The starting design is a 121-residue nanobody (VHH) directed at a BolA-like protein from the Chlorella clade. It sits against a patch of helices and loops on the target, with CDR3 making most of the contact and CDR1 and CDR2 alongside. All structures and rankings here come from computer prediction, and none has been measured in the lab.

Target sequence: MVGSSDVEERLRTELDVQDLKVQELAGCGTSFALYIVSESFAGKRLLERHKLVNLALAPLMPHIHALSIKKAKTPEEEQGAAEKQKPPSQQQAAAM

Starting design: EVQLVESGGGLVQPGGSLRLSCAASGFTFRFHSMSWVRQAPGKGLEWVATINHDSSIIDYVDSVKGRFTISRDNAKKSLYLQMNSLRAEDTAVYYCAKTRRILGVYEIVYRGQGTLVTVSS

The predicted pose of the binder on its target:
Amino acid sequence: MVGSSDVEERLRTELDVQDLKVQELAGCGTSFALYIVSESFAGKRLLERHKLVNLALAPLMPHIHALSIKKAKTPEEEQGAAEKQKPPSQQQAAAM
Amino acid sequence: EVQLVESGGGLVQPGGSLRLSCAASGFTFRFHSMSWVRQAPGKGLEWVATINHDSSIIDYVDSVKGRFTISRDNAKKSLYLQMNSLRAEDTAVYYCAKTRRILGVYEIVYRGQGTLVTVSS
């Protein structure tokens, strides 16, 4: 049985996670809502971020009934949302 | 402007110890994974150690486990590598790097200029 701790451990192992909430959803067995703040999302559009999460969880996906990604932001975006008087500054970091 | 400035390298005999430091500026240090990577003469880059943003995940290359300790101080925006029981094979330029993990793989985002560690009799 896949639980929220298994999902959390996998995400933290595969991605650079700065903040994470995994909420078990009522009713349907192994279903989760995810709230993720991760540097791994830098430079990626929303659909690419969702794909990255699905790839990180791939070994668990056969055992998950439903997965809903409610938040997928970078740490800079999360901090910048609290300071709405200035546009957030986003820059893709160069890979070496 | 991102800056990573390494210090603490030098010449040491086998069995000795050194402590490397890295001062970071130009980014929000506490958000990011940091690594030490090294390059021995005539060789490619080797990952030595990685520490995540809050020090809850720490990884080492097998050859340094039990001898090296990576640490960070987010308040001082500093990364450290305590190197004990040094061997000739540890001779290399050591780089401080801002890194990120994507699907289990570390990518270098920025790298400092390096500090030379020479282990020789």

Residues are numbered sequentially along each chain, not by an antibody scheme. The binder's CDR3 residues R100 to G104 run along the target's R12 to D16 and also reach its E39 and S40. Binder L103 rests on a hydrophobic helix face formed by target L52, L55 and A56. In CDR1, F31, H32 and S33 meet target D16, Q18, E39 and the helix carrying P75, E76 and Q79, while H53 of CDR2 lies against target Q18.

## Variant 1: G104Y

G104Y puts a large aromatic ring on a CDR3 glycine whose backbone hydrogen-bonds to the backbone of target E14. The variant ranks worse than the starting design and is dropped. It has no reliable predicted pose, so its contacts are unknown. This close approach of the two backbones may depend on glycine's small size or flexibility.

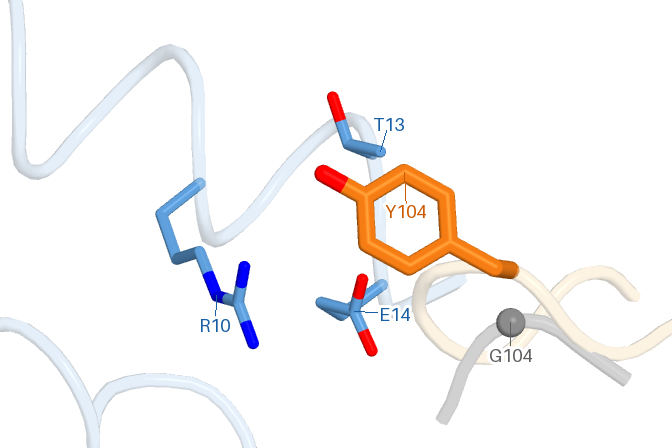
G104Y laid onto the earlier design's pose near target R10, T13 and E14, with the old side chain in gray, the new one in orange and target residues in blue. Each close-up shows one of several predicted models, with close polar atoms joined by dashes; the description keeps to bonds found in a majority of the models.

## Variant 2: H53S+T99N

H53S shortens the CDR2 histidine that lies against target Q18, and T99N changes a CDR3 threonine that only grazes target D16. The pair ranks worse, so the starting design stays. The complex is too uncertain to show new contacts, and this variant alone cannot separate the two mutations.

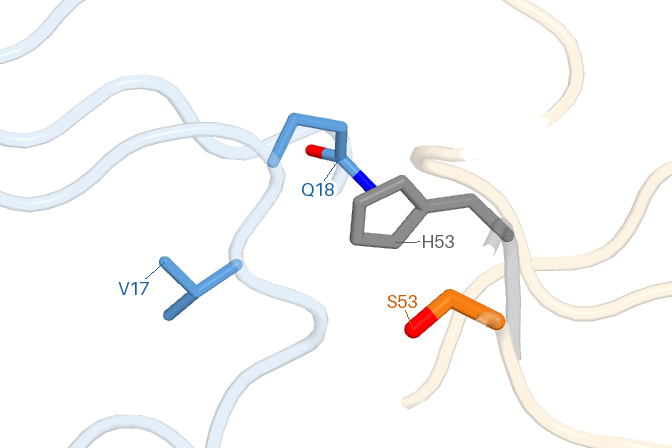
H53S beside target V17 and Q18.

## Variant 3: H53S

Here H53S comes alone, removing the ring that rests on target Q18. It also ranks worse and is not kept. No dependable pose emerges, but the serine is enough to lower the ranking without T99N. It is plausibly too short to cover the glutamine as histidine does.

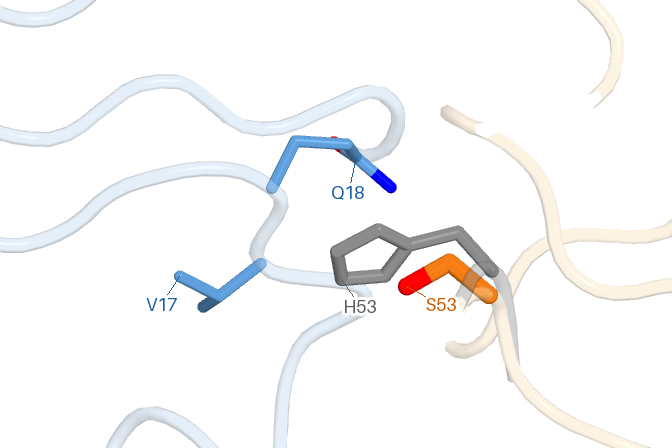
The single mutation H53S, with target V17 and Q18.

## Variant 4: R100H

R100H replaces the CDR3 arginine that contacts target D16 and E39. The result ranks worse than the starting design, and arginine stays. The binder's placement is uncertain, so the explanation rests on chemistry: histidine is shorter and mostly uncharged, and probably suits these acidic neighbours less well.

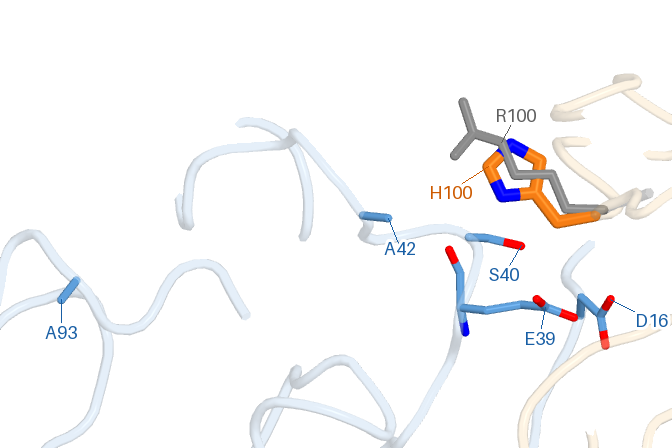
R100H among target D16, E39, S40 and A42.

## Variant 5: F31L+H53S

F31L changes the CDR1 phenylalanine that leans on target P75 and Q79 and hydrogen-bonds through its backbone to target Q18. H53S again removes the histidine next to that glutamine. Together they rank worse and are discarded, with no trustworthy pose to inspect. Because H53S is unfavorable alone, this says little about leucine at position 31.

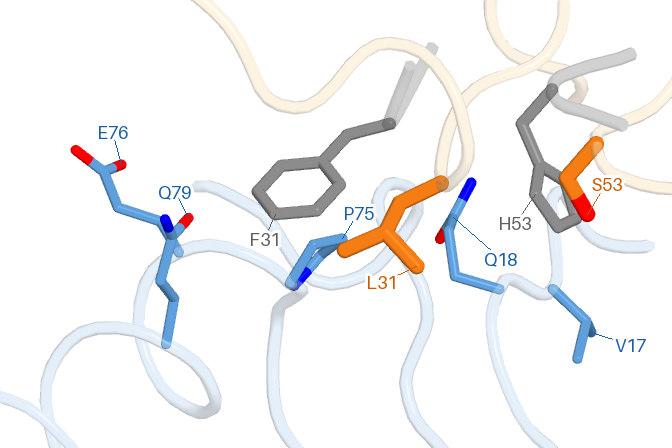
F31L+H53S with target V17, Q18, P75, E76 and Q79.

## Variant 6: F31L+H53Y

F31L again takes the ring away from target P75 and Q79, while H53Y puts a larger ring in place of the histidine on target Q18. This combination ranks worse too, and neither mutation is kept. Its contacts cannot be read with confidence. Tyrosine may fit poorly, leucine may cover the target helix less well, or both.

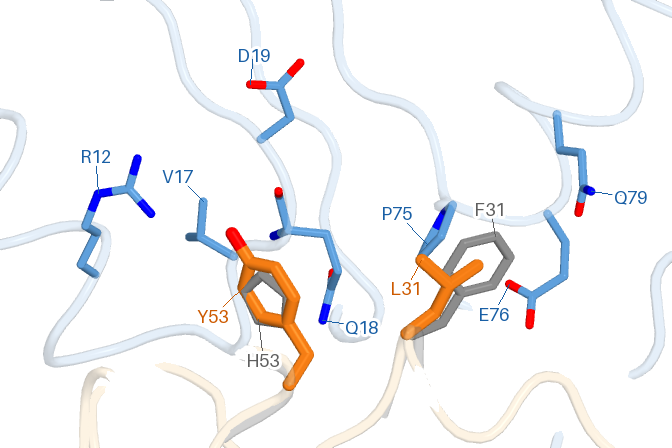
F31L+H53Y laid onto the earlier design's pose, near target residues including Q18, P75 and Q79.

## Variant 7: R30N+H32Y

In CDR1, R30N replaces an arginine that just brushes target Q79, and H32Y replaces a histidine that touches target E39 and hydrogen-bonds to target E76. The variant ranks about the same, and the starting design remains the best so far.

N30 has no lasting contact, Y32 reproduces both of the histidine's interactions, and binder R101 gains contact with target T13. Tyrosine seems able to stand in as another hydrogen-bonding ring, at least in this pairing.

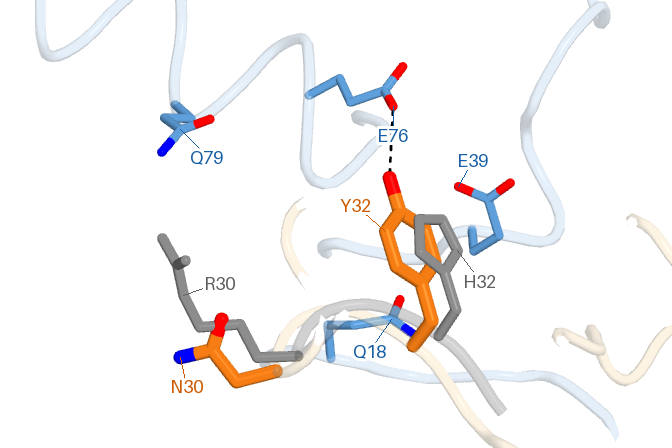
R30N+H32Y with target Q18, E39, E76 and Q79.

## Variant 8: H32Y+V109E

H32Y, at the histidine that meets target E39 and E76, is now paired with V109E, at a CDR3 valine with no stable target contact. The pair ranks worse and is set aside. The prediction does not settle on a pose. Since tyrosine is tolerated in variant 7, suspicion falls on the glutamate, which could disturb the loop or add unwelcome charge near an acidic surface.

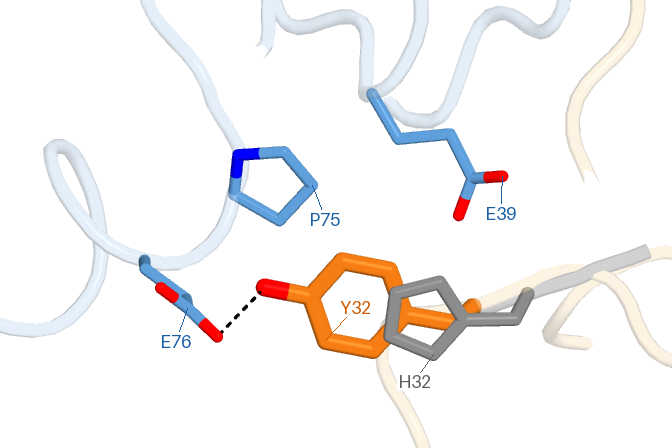
H32Y near target E39, P75 and E76.

## Variant 9: H32Y+I102L

The same H32Y change beside target E39 and E76 comes with I102L, which reshapes the CDR3 isoleucine resting on target S40. This ranks worse than the starting design and is not carried forward. No reliable contacts are available. Isoleucine's branching near the backbone may help shape CDR3, though I102L is not tested alone.

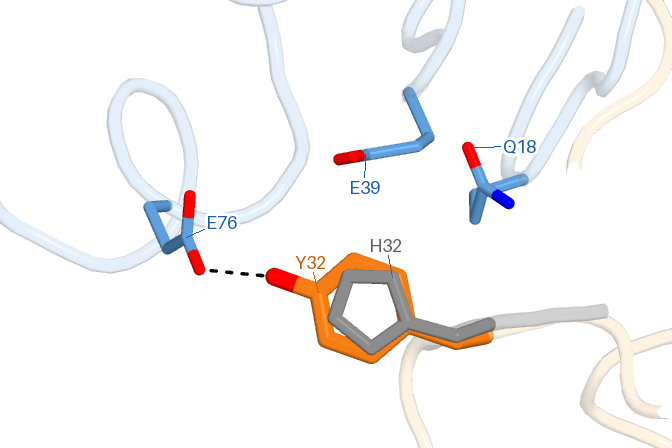
H32Y near target Q18, E39 and E76.

## Variant 10: R101K

R101K exchanges one positive CDR3 side chain for another. The arginine hydrogen-bonds to the backbone of target R12 and T13 and lies against target D16, while its own backbone bonds to target D16 and S40. The variant ranks better and becomes the best design so far.

K101 keeps those interactions and also nestles against target T13, E14 and L15. The slimmer lysine probably fits more closely at the end of this helix, where exposed backbone carbonyls welcome a positive group.

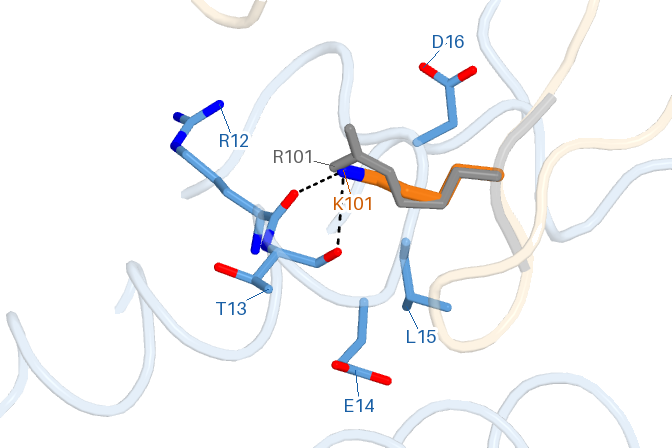
R101K alongside target R12, T13, E14, L15 and D16.

## Variant 11: R30S+E107I

R30S in CDR1 and E107I in CDR3 change two residues that have no persistent target contact in the R101K design. The pair ranks better, and both mutations are carried forward.

Neither new residue holds on to the target, so direct contacts do not explain the gain. Binder R100, however, adds a hydrogen bond to the backbone of target E39 and a contact with target S40. A shift in the loop, or less negative charge near an acidic target, may contribute, but neither mutation can be credited individually.

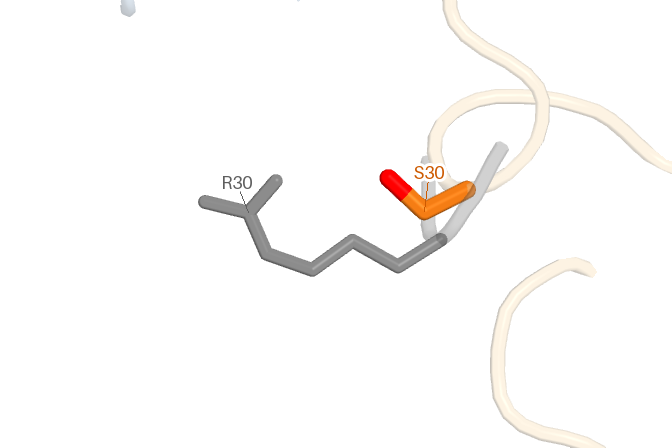
R30S, with no target residue close enough to be drawn.

## Variant 12: S33G+G104A

S33G removes the CDR1 hydroxyl that hydrogen-bonds to target D16, and G104A adds a methyl to the glycine that pairs with the backbone of target E14. Against the best design so far, this ranks far worse and is dropped.

G33 loses the bond to target D16, while A104 keeps its backbone bond and now presses against target E14. Binder I102 loses contact with target S40, and binder H32 gains a hydrogen bond to target E39. The missing serine bond, strain in CDR3, or both could account for the fall.

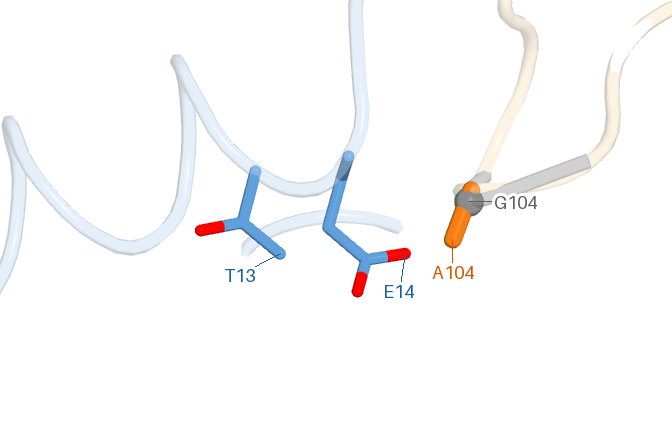
G104A next to target T13 and E14.

## Variant 13: R100N+L103I

R100N replaces the arginine that now forms a salt bridge with target E39, bonds to its backbone and touches target S40. L103I alters the leucine on target L52, L55 and A56, whose backbone pairs with that of target E14. The variant ranks far worse, and neither change is kept.

N100 retains the backbone bond and contact with target E39 but loses the salt bridge and the S40 contact. I103 keeps all of leucine's partners. Binder K101 loses a backbone hydrogen bond to target D16, while binder H32 gains a bond to target E39. The lost charge is a likely cause, although isoleucine's shape may also matter.

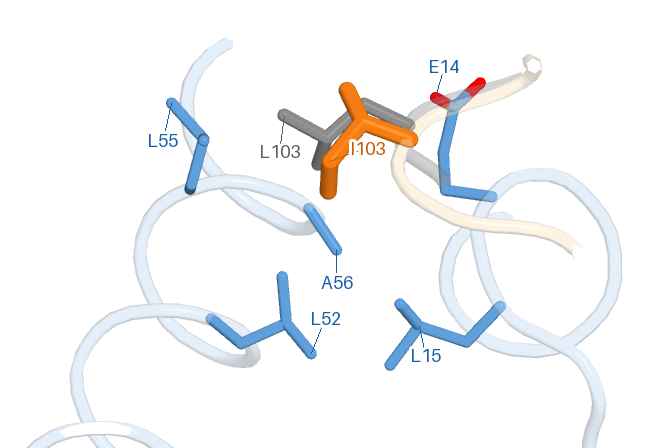
L103I with target E14, L15, L52, L55 and A56.

## Variant 14: L103W

L103W places tryptophan where leucine meets the hydrophobic face of target L52, L55 and A56. It ranks far worse, so leucine stays. The binder can no longer be placed with confidence. The bulky ring probably cannot fit this patch while the backbone stays paired with target E14.

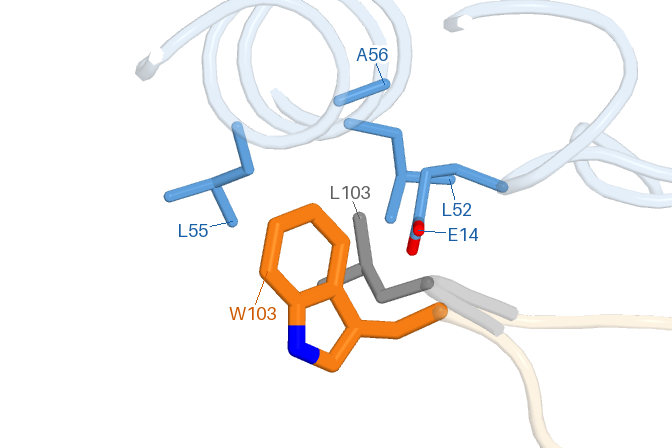
L103W with target E14, L52, L55 and A56.

## Variant 15: T99S+V109L

In CDR3, T99S trims the threonine that grazes target D16, and V109L lengthens a valine with no regular target contact. The combination ranks better and becomes the best design so far.

S99 only brushes target D16 and E39, L109 still makes no stable contact, and binder H32 gains a hydrogen bond to target E39. That bond also appears in variants 12 and 13, so it is no guarantee of a gain. The mutations may act indirectly on how the loops sit, and their shares are unknown.

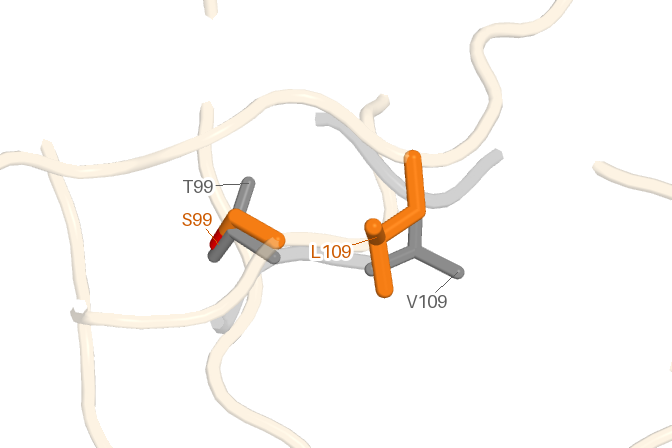
T99S+V109L, with no target residue near enough to be drawn.

## Variant 16: H32K+K101R

H32K replaces the histidine that now touches and hydrogen-bonds to target E39. K101R restores arginine where lysine lies along target T13, E14 and L15 and bonds to the backbone of target R12 and T13. The pair ranks far worse and is discarded.

K32 forms salt bridges with target E39 and E76. R101 keeps most of lysine's contacts and touches target D16, but lacks the bond to target R12, and binder I102 loses a contact with target L52. Variant 10 suggests that arginine bears part of the cost. New salt bridges evidently do not ensure a better ranking.

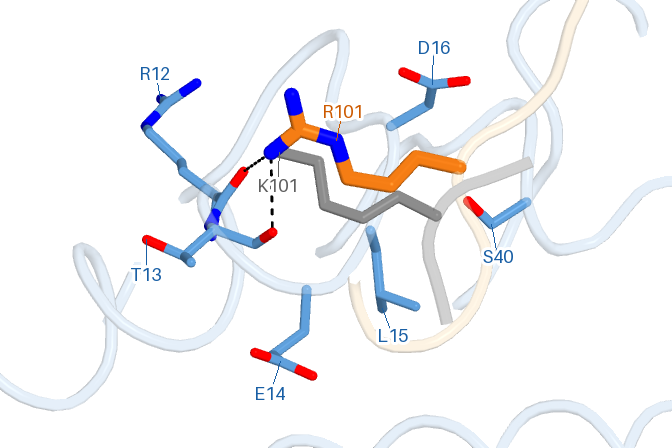
K101R with target R12 through D16 and S40.

## Variant 17: F31K

F31K puts a flexible, charged side chain in place of the ring that now covers target P75, E76 and Q79. This single change ranks far worse and is not kept. There is no dependable pose to examine. The site probably needs a broad nonpolar surface against the proline more than a positive charge near the glutamate.

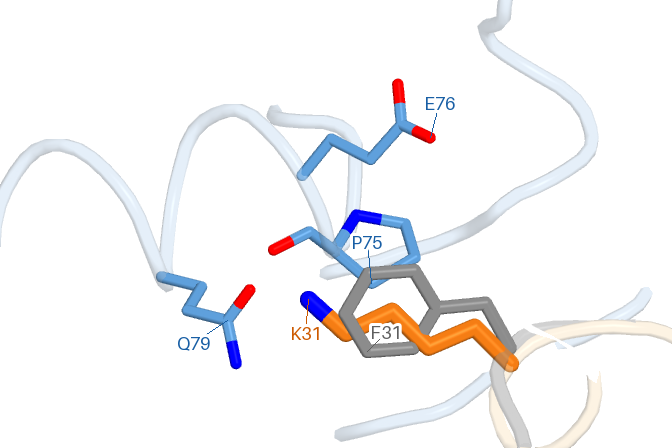
F31K laid onto the earlier design's pose, beside target P75, E76 and Q79.

## Variant 18: R100I+G104N

R100I makes a hydrophobic residue of the arginine that engages target E39 and S40, and G104N adds a polar side chain to the glycine bonded to target E14. The variant ranks far worse, leaving the best design so far unchanged.

I100 still touches target E39, but without the salt bridge, the hydrogen bond or the S40 contact. N104 keeps the backbone bond and leans on target E14, while binder I102 loses target S40, as it does in the variant with G104A. Both lost charge pairing and a distorted loop are plausible causes.

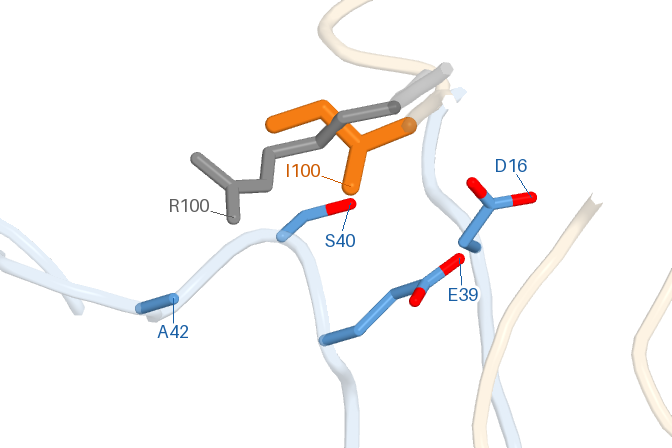
R100I among target D16, E39, S40 and A42.

## The best design overall

The best design is variant 15, which carries R30S+T99S+R101K+E107I+V109L. It ranks far better than the starting design, and its interface is predicted with confidence.

Final design: EVQLVESGGGLVQPGGSLRLSCAASGFTFSFHSMSWVRQAPGKGLEWVATINHDSSIIDYVDSVKGRFTISRDNAKKSLYLQMNSLRAEDTAVYYCAKSRKILGVYIILYRGQGTLVTVSS

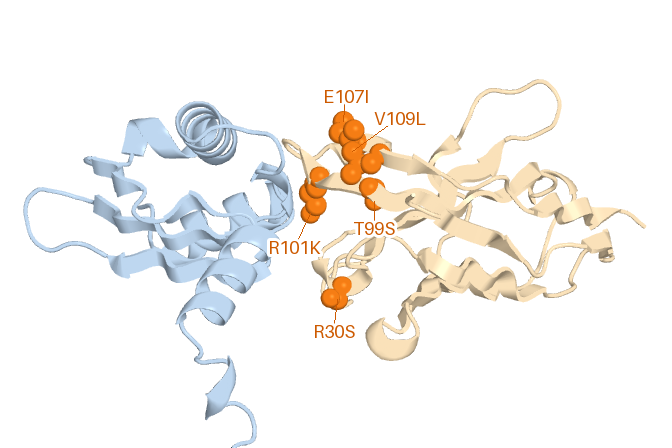
The whole final complex, with the target in pale blue, the binder in pale orange and the side chains that differ from the start as orange spheres.

## What this target wants from a binder

The predictions favor a CDR3 whose backbone hydrogen-bonds to target E14, D16 and S40, with two well-placed positive side chains. Arginine at binder position 100 pairs with target E39, and lysine at 101 reaches the backbone of target R12 and T13. The loop continues with isoleucine at 102 against target S40 and L52, leucine at 103 on target L52, L55 and A56, and glycine at 104.

Around this core, they favor phenylalanine at binder position 31 on the helix at target P75, a hydrogen-bonding ring at 32 near target E39, serine at 33 for target D16, and histidine at 53 on target Q18. Away from the main contacts, R30S+E107I and T99S+V109L each help as a pair.

The clearest things to avoid, each shown by a single mutation, are bulky aromatics at 103 or 104, lysine at 31, serine at 53 and histidine at 100. Other uncharged residues at 100, small side chains at 104, glycine at 33, leucine at 102 and glutamate at 109 also look unfavorable, though that evidence comes only from combined mutations.